# Antibody variants against the PqqA binding protein

The target was a PqqA binding protein from Pseudomonadota, possibly a single domain of it. Its site was a mostly helical surface, bordered by strands and loops, where hydrophobic side chains lay beside acidic ones.

Target sequence: MNDPETTPPEIRRDAVPRIARGHRLQFEPAQDCHVLLYPEGMVTLNPSAAEILGRCDGARTVAELCAALSADFGGAAVDDDVHHFLQLARSHGWVTLD

Starting antibody Fv: VH: QVQLQESGPGLVKPSETLSLTCTVSGFSVTKAHLHWVRQAPGKGLEWLGVIGIRGYTNYNTPFTSRLTISVDTSKNQFSLKLSSVTAADTAVYYCARSDFSAIDHWGQGTLVTVSS VL: EIVLTQSPDFQSVTPKEKVTITCRASQSVYSGLHWYQQKPDQSPKLLIKHASTLMSGIPSRFSGSGSGTDFTLTINSLEAEDAATYYCQQYYSVPMTFGQGTKLEIK

Folding the sequences together gives this model.
């Protein structure tokens, strides 16, 4: 379908997220947390955001990312959380989805 | 069944350190994000901080110099230490967990009064 | 820091009426907003996650909507047991923040 939508596109489970060029996930010892660095500044990440971005390696699908996270959280259903975060991350240009 | 229970002194003197422990059951402290939230009498909820499954923390800005959240995996507990307290730190303190983003289980809360 | 401003601060309502509570974020949080209910002398309880997903065990009279900066919690036919304070909370920007709360009382 060629019609533009007024809402952001859905995140496909077979999409492969990757941290966008010019952005870097880094641990900051002074703050004891992860940040996402980019040329204009940085974003301090909560633990959930850091877990998702740490798996945006361009080598695993959204489905595989969710399975890995669910295992780390004792089998918790994380798909909705990952979907909402990836939509936010795409809108800010932090990640690409192929 | 998931449960969280706060324990610690109900009265703390000004300038001293407030120390609380949360004992959990029904899940491992290594498999969820663990939060402390407080509520001053008659006021709203104030998020203090979180410790993630890998031991990394975020603290709310006013508390970055005074707050420590830590985990004891052998006892399946996590704790809060808030140094240099004043009367403004009088509140009900909740320990809580989130499955990933939403705080889905809360302790019953414990009142801590800071008074001479 | 993302400030969440709820409206109204307080509302006295008649049973069976429709109640709408709003939460406005100082910048976009997309759908990264949760709603909590706190009854007097009780711990908060998660009602809705991701703006609109109703938690298991929560009555269907509760619903949530919105994205970006403007969010709404709706109670379609208020019950007496719904007298409580309601909080919105955003979770993807550090620090995580709560709205100031909206207290509902039954007339």
């Amino acid at each position: 379908m060629n019609d533009p939508e007024t809402t952001p596109p859905e995140i496909r489970r077979d999409a492969v997220p990757r941290i966008a060029r010019g952005h870097r996930l880094q641990f900051e010892p002074a703050q004891d947390c992860h940040v996402l660095l980019y040329p204009e500044g940085m974003v301090t990440l909560n633990p959930s955001a850091a877990e998702i971005l740490g798996r945006c390696d361009g080598a695993r699908t959204v489905a595989e990312l969710c399975a890995a996270l669910s295992a780390d959280f004792g089998g918790a259903a994380v798909d909705d959380d990952v979907h909402h975060f990836l939509q936010l991350a795409r809108s800010h240009g932090w990640v690409t989805l192929d | 069944q998931v449960q969280l229970q706060e324990s610690g002194p109900g009265l703390v003197k000004p300038s001293e350190t407030l120390s609380l422990t949360c004992t959990v059951s029904g899940f491992s402290v290594t498999k969820a994000h663990l939060h402390w939230v407080r509520q001053a009498p008659g006021k709203g909820l104030e998020w203090l901080g979180v410790i993630g499954i890998r031991g990394y923390t975020n603290y709310n800005t006013p508390f970055t110099s005074r707050l420590t959240i830590s985990v004891d995996t052998s006892k399946n507990q996590f704790s809060l230490k808030l140094s240099s307290v004043t009367a403004a730190d009088t509140a009900v303190y909740y320990c809580a967990r989130s499955d990933f983003s939403a705080i889905d289980h809360w302790g019953q809360g414990t009142l801590v009064t800071v008074s001479s | 820091e993302i400030v969440l401003t709820q409206s109204p601060d307080f509302q006295s309502v008649t049973p069976k009426e429709k109640v709408t509570i709003t939460c406005r974020a100082s910048q976009s949080v997309y759908s990264g907003l949760h709603w909590y209910q706190q009854k007097p002398d009780q711990s908060p309880k998660l009602l809705i996650k991701h703006a609109s997903t109703l938690m298991s065990g929560i009555p269907s009279r509760f619903s949530g909507s919105g994205s970006g900066t403007d969010f709404t919690l709706t109670i379609n036919s208020l019950e007496a047991e719904d007298a409580a304070t309601y909080y919105c909370q955003q979770y993807y920007s550090v620090p995580m923040t709560f709205g100031q709360g909206t207290k509902l009382e039954i007339k």

All structures and binding effects described here were computed, and none was measured. Residues are numbered sequentially along each chain, not by an antibody numbering scheme.

## Heavy-chain histidine 33 to tyrosine, light-chain valine 94 to glutamine

In CDR-H1, His33 touched target Pro47, Ser48 and Phe73 and hydrogen-bonded to Ser48. In CDR-L3, Val94 touched target Thr44 and Asn46. Against the starting design, these replacements were predicted to leave a far poorer binder.

Both new residues bonded to the target backbone, but the Ser48 bond disappeared, as did the salt bridge from heavy-chain Arg54 to target Asp72. The larger side chains may have shifted the interface.

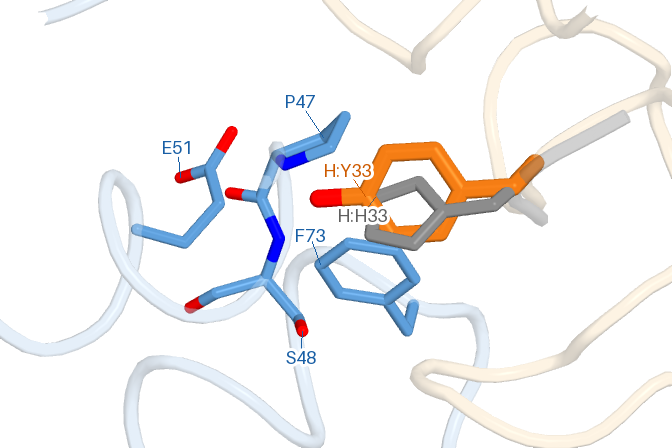
Heavy-chain histidine 33 (gray) to tyrosine (orange), with target Pro47, Ser48 and Phe73 (blue). In every panel, a dashed line is a polar contact in that particular model; the text counts only contacts that most of the models share.

## Heavy-chain phenylalanine 100 to leucine

Phe100 in CDR-H3 lay against target Ser48, Ile52, Leu69, Phe73, Val78 and Asp81. Its replacement was expected to strengthen the complex, and was carried forward.

Leucine kept a backbone hydrogen bond to Ser48 and most of the packing, though it did not reach Ile52 or Leu69. A branched aliphatic side chain may fit this largely hydrophobic pocket more easily than a ring.

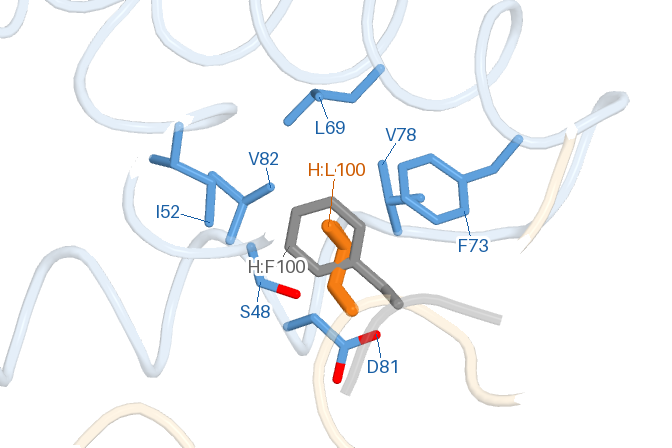
Heavy-chain phenylalanine 100 to leucine, with target Ile52, Leu69, Phe73 and Val78.

## Heavy-chain glycine 52 to serine and aspartate 99 to serine

Gly52 in CDR-H2 grazed target Pro47, while Asp99 in CDR-H3 sat near target Asp81. One would expect this variant to bind more tightly than the best design so far, and both replacements were kept.

Ser52 rested on Pro47, Ser99 met target Phe73, and heavy-chain Leu100 now reached target Ile52 and Leu69. Closer packing and relief of charge repulsion could each have helped.

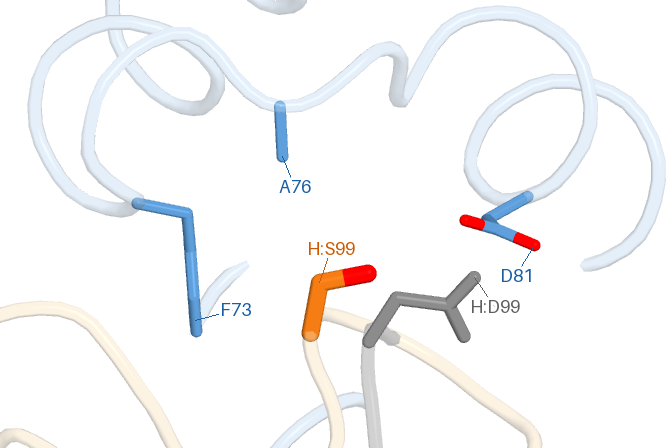
Heavy-chain aspartate 99 to serine, with target Phe73, Ala76 and Asp81.

## Heavy-chain histidine 33 to phenylalanine and serine 99 to proline

His33 hydrogen-bonded to target Ser48, and Ser99 touched target Phe73. The variant's predicted grip neither tightened nor loosened appreciably, so it was not adopted.

Phe33 contacted target Pro47, Ser48, Glu51 and Phe73, while Pro99 met target Ala76. Broader packing may have offset the lost hydrogen bond.

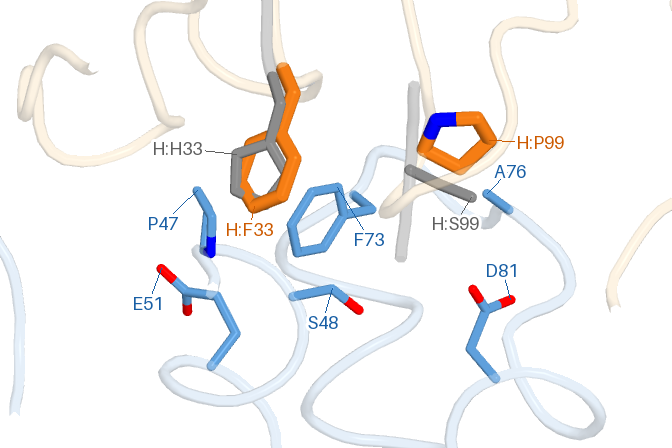
Heavy-chain histidine 33 to phenylalanine and serine 99 to proline, with target Ser48, Phe73 and Ala76.

## Heavy-chain asparagine 58 to serine and leucine 100 to tryptophan

Asn58 in CDR-H2 bonded to the backbone of target Asp32, and Leu100 filled the hydrophobic pocket. The variant was computed to bind far less strongly than the best design so far.

Ser58 made no lasting contact, and Trp100 lost touch with target Leu69, Phe73 and Val78. Serine was perhaps too short, tryptophan too bulky, or both.

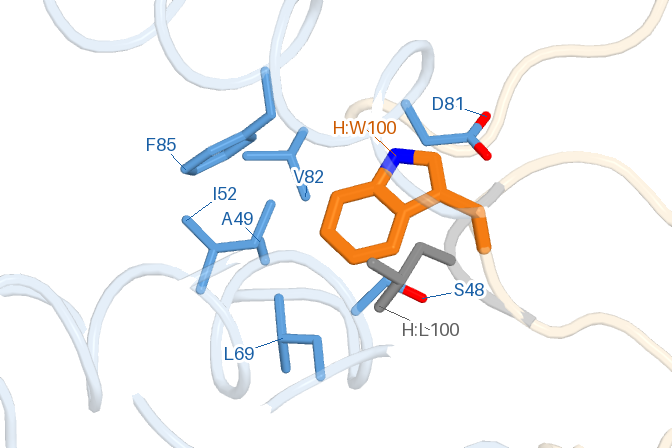
Heavy-chain leucine 100 to tryptophan, with target Ser48, Ile52 and Asp81.

## Heavy-chain isoleucine 53 to alanine, light-chain tyrosine 30 to phenylalanine

Ile53 in CDR-H2 covered target Glu51, Asp72 and Phe73. Tyr30 in CDR-L1 touched target Leu88 and hydrogen-bonded to target His92. Judged against the best design so far, the variant's modelled hold was looser.

Ala53 retained only Phe73, and Phe30 only Leu88, so reduced contact was a plausible cause.

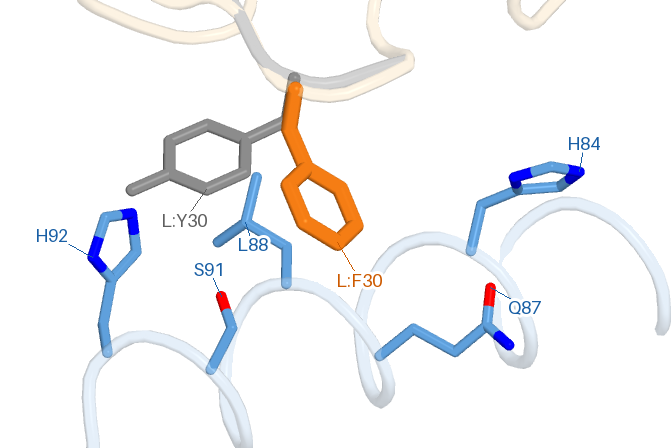
Light-chain tyrosine 30 to phenylalanine, with target Leu88, Ser91 and His92.

## Light-chain threonine 53 to valine

Thr53 in CDR-L2 only brushed target Asp80 and His84. This replacement was predicted to leave binding essentially unchanged, and was not kept.

Valine stayed equally peripheral, which probably explained the indifference.

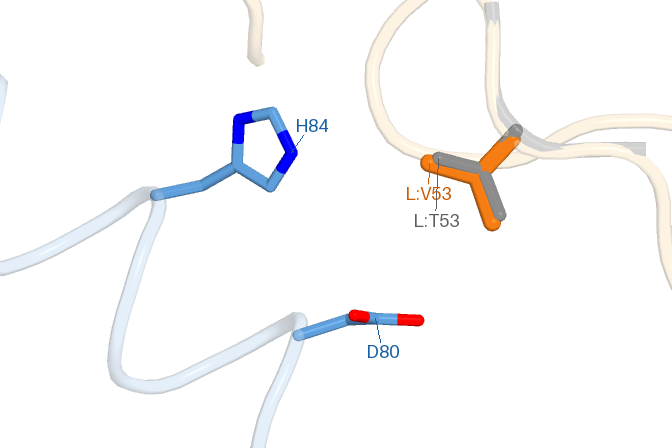
Light-chain threonine 53 to valine, with target Asp80 and His84.

## Light-chain tyrosine 30 to phenylalanine

Tyr30, which touched target Leu88 and His92, was now replaced alone. The complex was expected to remain about as stable, and tyrosine stayed.

Phenylalanine contacted both residues without the hydrogen bond. The hydroxyl therefore seemed dispensable, pointing to heavy-chain Ala53 as the likelier liability in the earlier pair.

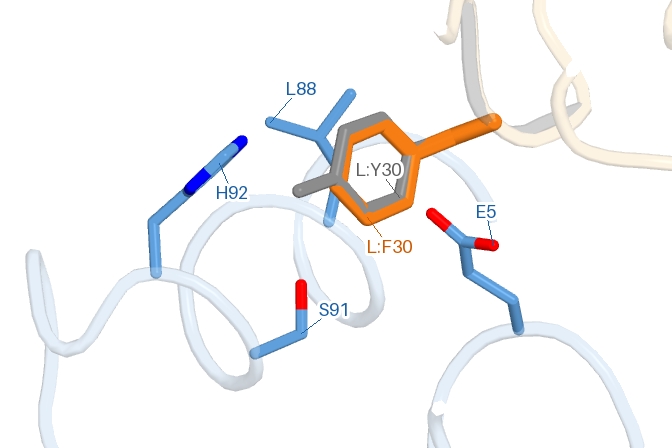
Light-chain tyrosine 30 to phenylalanine, with target Leu88 and His92.

## Heavy-chain threonine 57 to aspartate, light-chain histidine 50 to lysine

Thr57 in CDR-H2 hydrogen-bonded to target Asp32. His50 in CDR-L2 bonded to target Asp81 and touched target His84. One would expect this variant to bind more weakly than the best design so far.

Lys50 formed a salt bridge with Asp81, but Asp57 placed a negative charge beside Asp32. That repulsion may have outweighed the bridge, although neither replacement was tested alone.

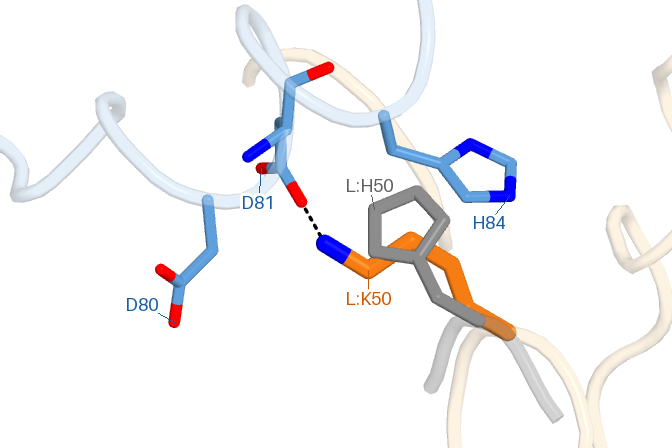
Light-chain histidine 50 to lysine, with target Asp80, Asp81 and His84.

## Heavy-chain isoleucine 53 to proline and serine 99 to aspartate

Both original residues touched target Phe73, and Ile53 also reached target Glu51 and Asp72. The variant's predicted grip loosened.

Pro53 kept only Phe73, while Asp99 met target Ala76 and again approached target Asp81. Lost packing and renewed repulsion were both plausible causes.

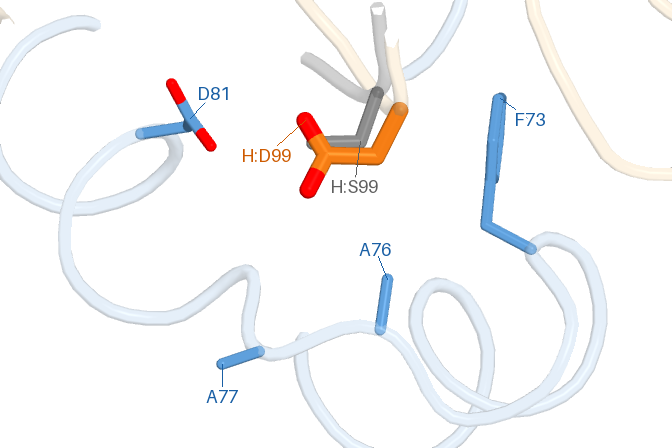
Heavy-chain serine 99 to aspartate, with target Phe73, Ala76 and Asp81.

## Heavy-chain leucine 100 to histidine, light-chain lysine 49 to histidine

Leu100 occupied the pocket, and framework Lys49 formed a salt bridge with target Asp81. Binding was computed to be far weaker than for the best design so far.

His100 touched only Asp81, and His49 scarcely reached the target. A polar ring probably suited the pocket poorly, and losing the bridge may have added to the cost.

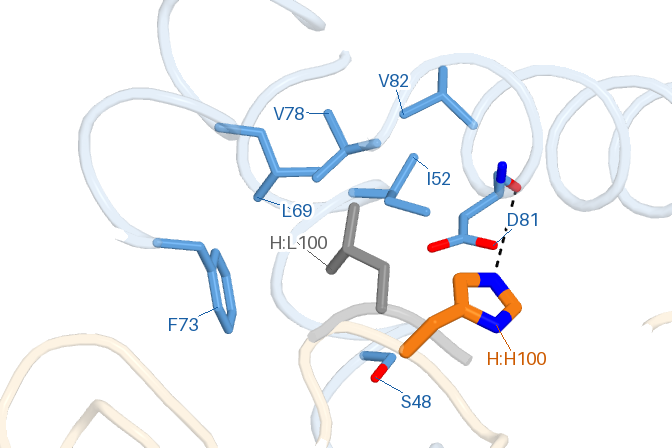
Heavy-chain leucine 100 to histidine, with target Ile52, Leu69, Phe73 and Asp81.

## Light-chain histidine 50 to leucine

His50 lay against target Asp81 and His84, hydrogen-bonding to the former. Judged against the best design so far, the variant's modelled hold was about as firm, and histidine stayed.

Leucine touched target Asp80, Asp81 and His84, perhaps making up in packing what it lost in hydrogen bonding.

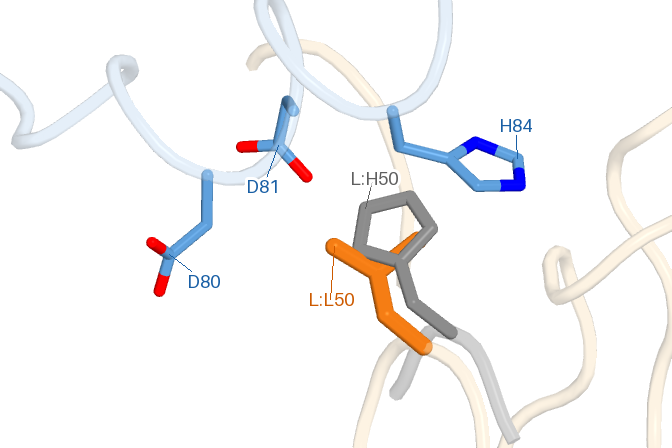
Light-chain histidine 50 to leucine, with target Asp80, Asp81 and His84.

## Heavy-chain isoleucine 53 to lysine and serine 98 to phenylalanine

Ile53 contacted target Glu51, Asp72 and Phe73, while Ser98 in CDR-H3 grazed Phe73. Against the best design so far, these replacements were predicted to leave a poorer binder.

Lys53 touched Asp72 and Phe73 without forming a salt bridge, and Phe98 only brushed target Ser48. Heavy-chain His33 lost its bond to Ser48, and heavy-chain Arg54 its bridge to Asp72, suggesting that the loops had been disturbed.

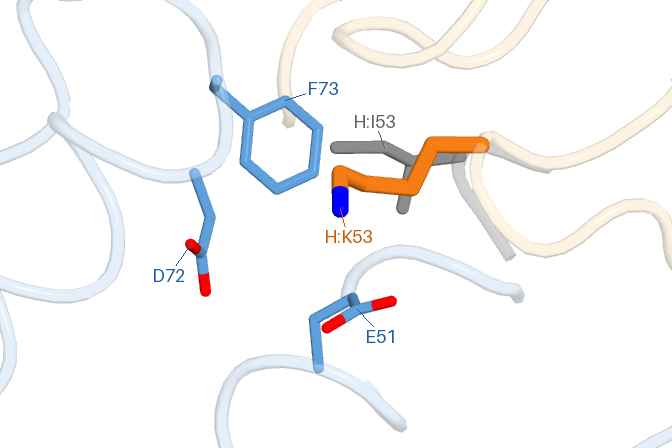
Heavy-chain isoleucine 53 to lysine, with target Glu51, Asp72 and Phe73.

## Heavy-chain serine 101 to glycine, light-chain tyrosine 92 to threonine

Ser101 in CDR-H3 hydrogen-bonded to target Asp81. Tyr92 in CDR-L3 touched target Leu88 and bonded to target His92. The replacements were expected to leave the complex about as strong, and were not kept.

Both new residues made only glancing contact, so the contacts did not explain this tolerance.

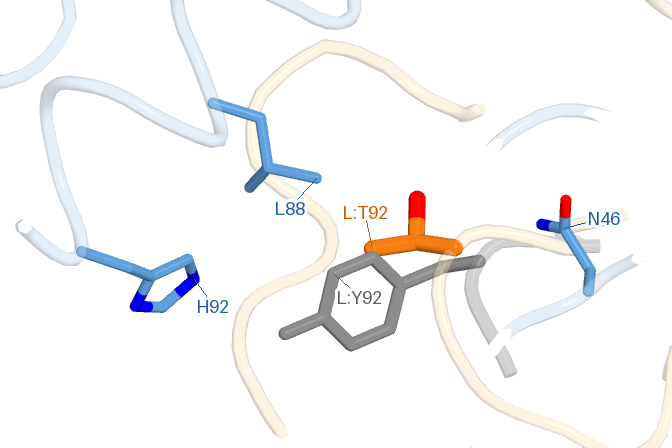
Light-chain tyrosine 92 to threonine, with target Asn46, Leu88 and His92.

## Heavy-chain serine 98 to alanine, light-chain tyrosine 92 to alanine

Ser98 skimmed target Phe73, and Tyr92 engaged target Leu88 and His92. One would expect weaker binding from this variant than from the best design so far.

Neither alanine made firm contact, and heavy-chain His33, Ile53 and Ser99 each lost an interaction. Since a smaller residue had been tolerated at light-chain 92, Ser98 may have supported the heavy-chain loops, though this was not isolated.

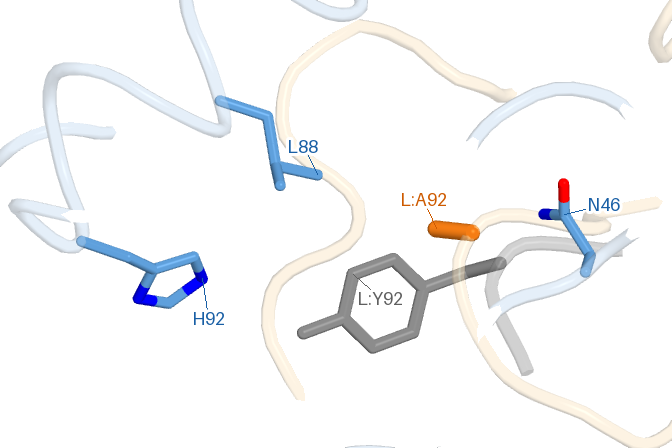
Light-chain tyrosine 92 to alanine, with target Asn46, Leu88 and His92.

## Heavy-chain lysine 31 to glutamate

Lys31 in CDR-H1 touched target Phe73 and Gly74 and bonded to the backbone of target Ala71. The variant's predicted grip hardly changed, and lysine stayed.

Glutamate lost the bond but kept the packing, suggesting that charge mattered little here.

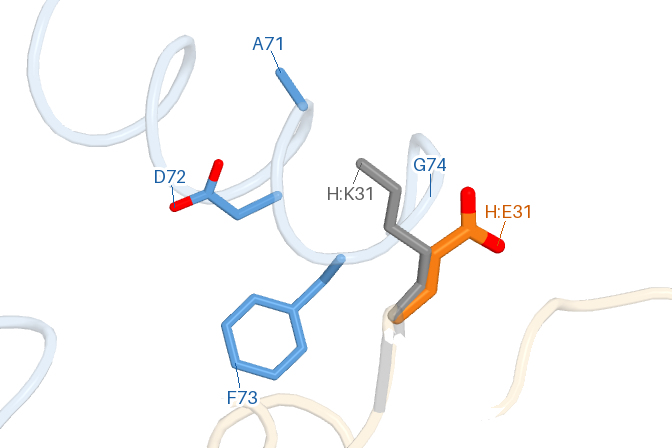
Heavy-chain lysine 31 to glutamate, with target Ala71, Phe73 and Gly74.

## The final design and the target's preferences

The overall best design carried three heavy-chain replacements: glycine 52 to serine, aspartate 99 to serine and phenylalanine 100 to leucine. It was predicted to bind far better than the start, with a confidently modelled interface.

Final sequence: VH: QVQLQESGPGLVKPSETLSLTCTVSGFSVTKAHLHWVRQAPGKGLEWLGVISIRGYTNYNTPFTSRLTISVDTSKNQFSLKLSSVTAADTAVYYCARSSLSAIDHWGQGTLVTVSS VL: EIVLTQSPDFQSVTPKEKVTITCRASQSVYSGLHWYQQKPDQSPKLLIKHASTLMSGIPSRFSGSGSGTDFTLTINSLEAEDAATYYCQQYYSVPMTFGQGTKLEIK

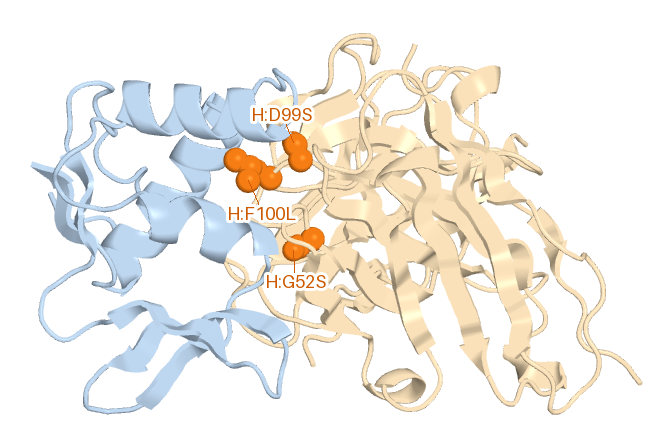
The final complex, with the target pale blue, the binder pale orange and side chains that differ from the start as orange spheres.

The predictions favored leucine at heavy-chain 100, in the pocket lined by target Ile52, Leu69, Phe73 and Val78. Around it, they favored the heavy-chain serines at 52 and 99, taken together, and isoleucine at 53 for packing. The best design also retained heavy-chain His33 bonded to target Ser48, and met the target's acidic residues with heavy-chain Arg54, Thr57 and Asn58 and light-chain Lys49. Heavy-chain 31 and light-chain 30, 50 and 53 each tolerated a lone replacement.

The predictions argued against rings at heavy-chain 100, tyrosine at heavy-chain 33, replacing heavy-chain Ile53 or Ser98, and placing acidic side chains beside target Asp32 or Asp81. Most of these cautions came from paired replacements, so they remain inferences.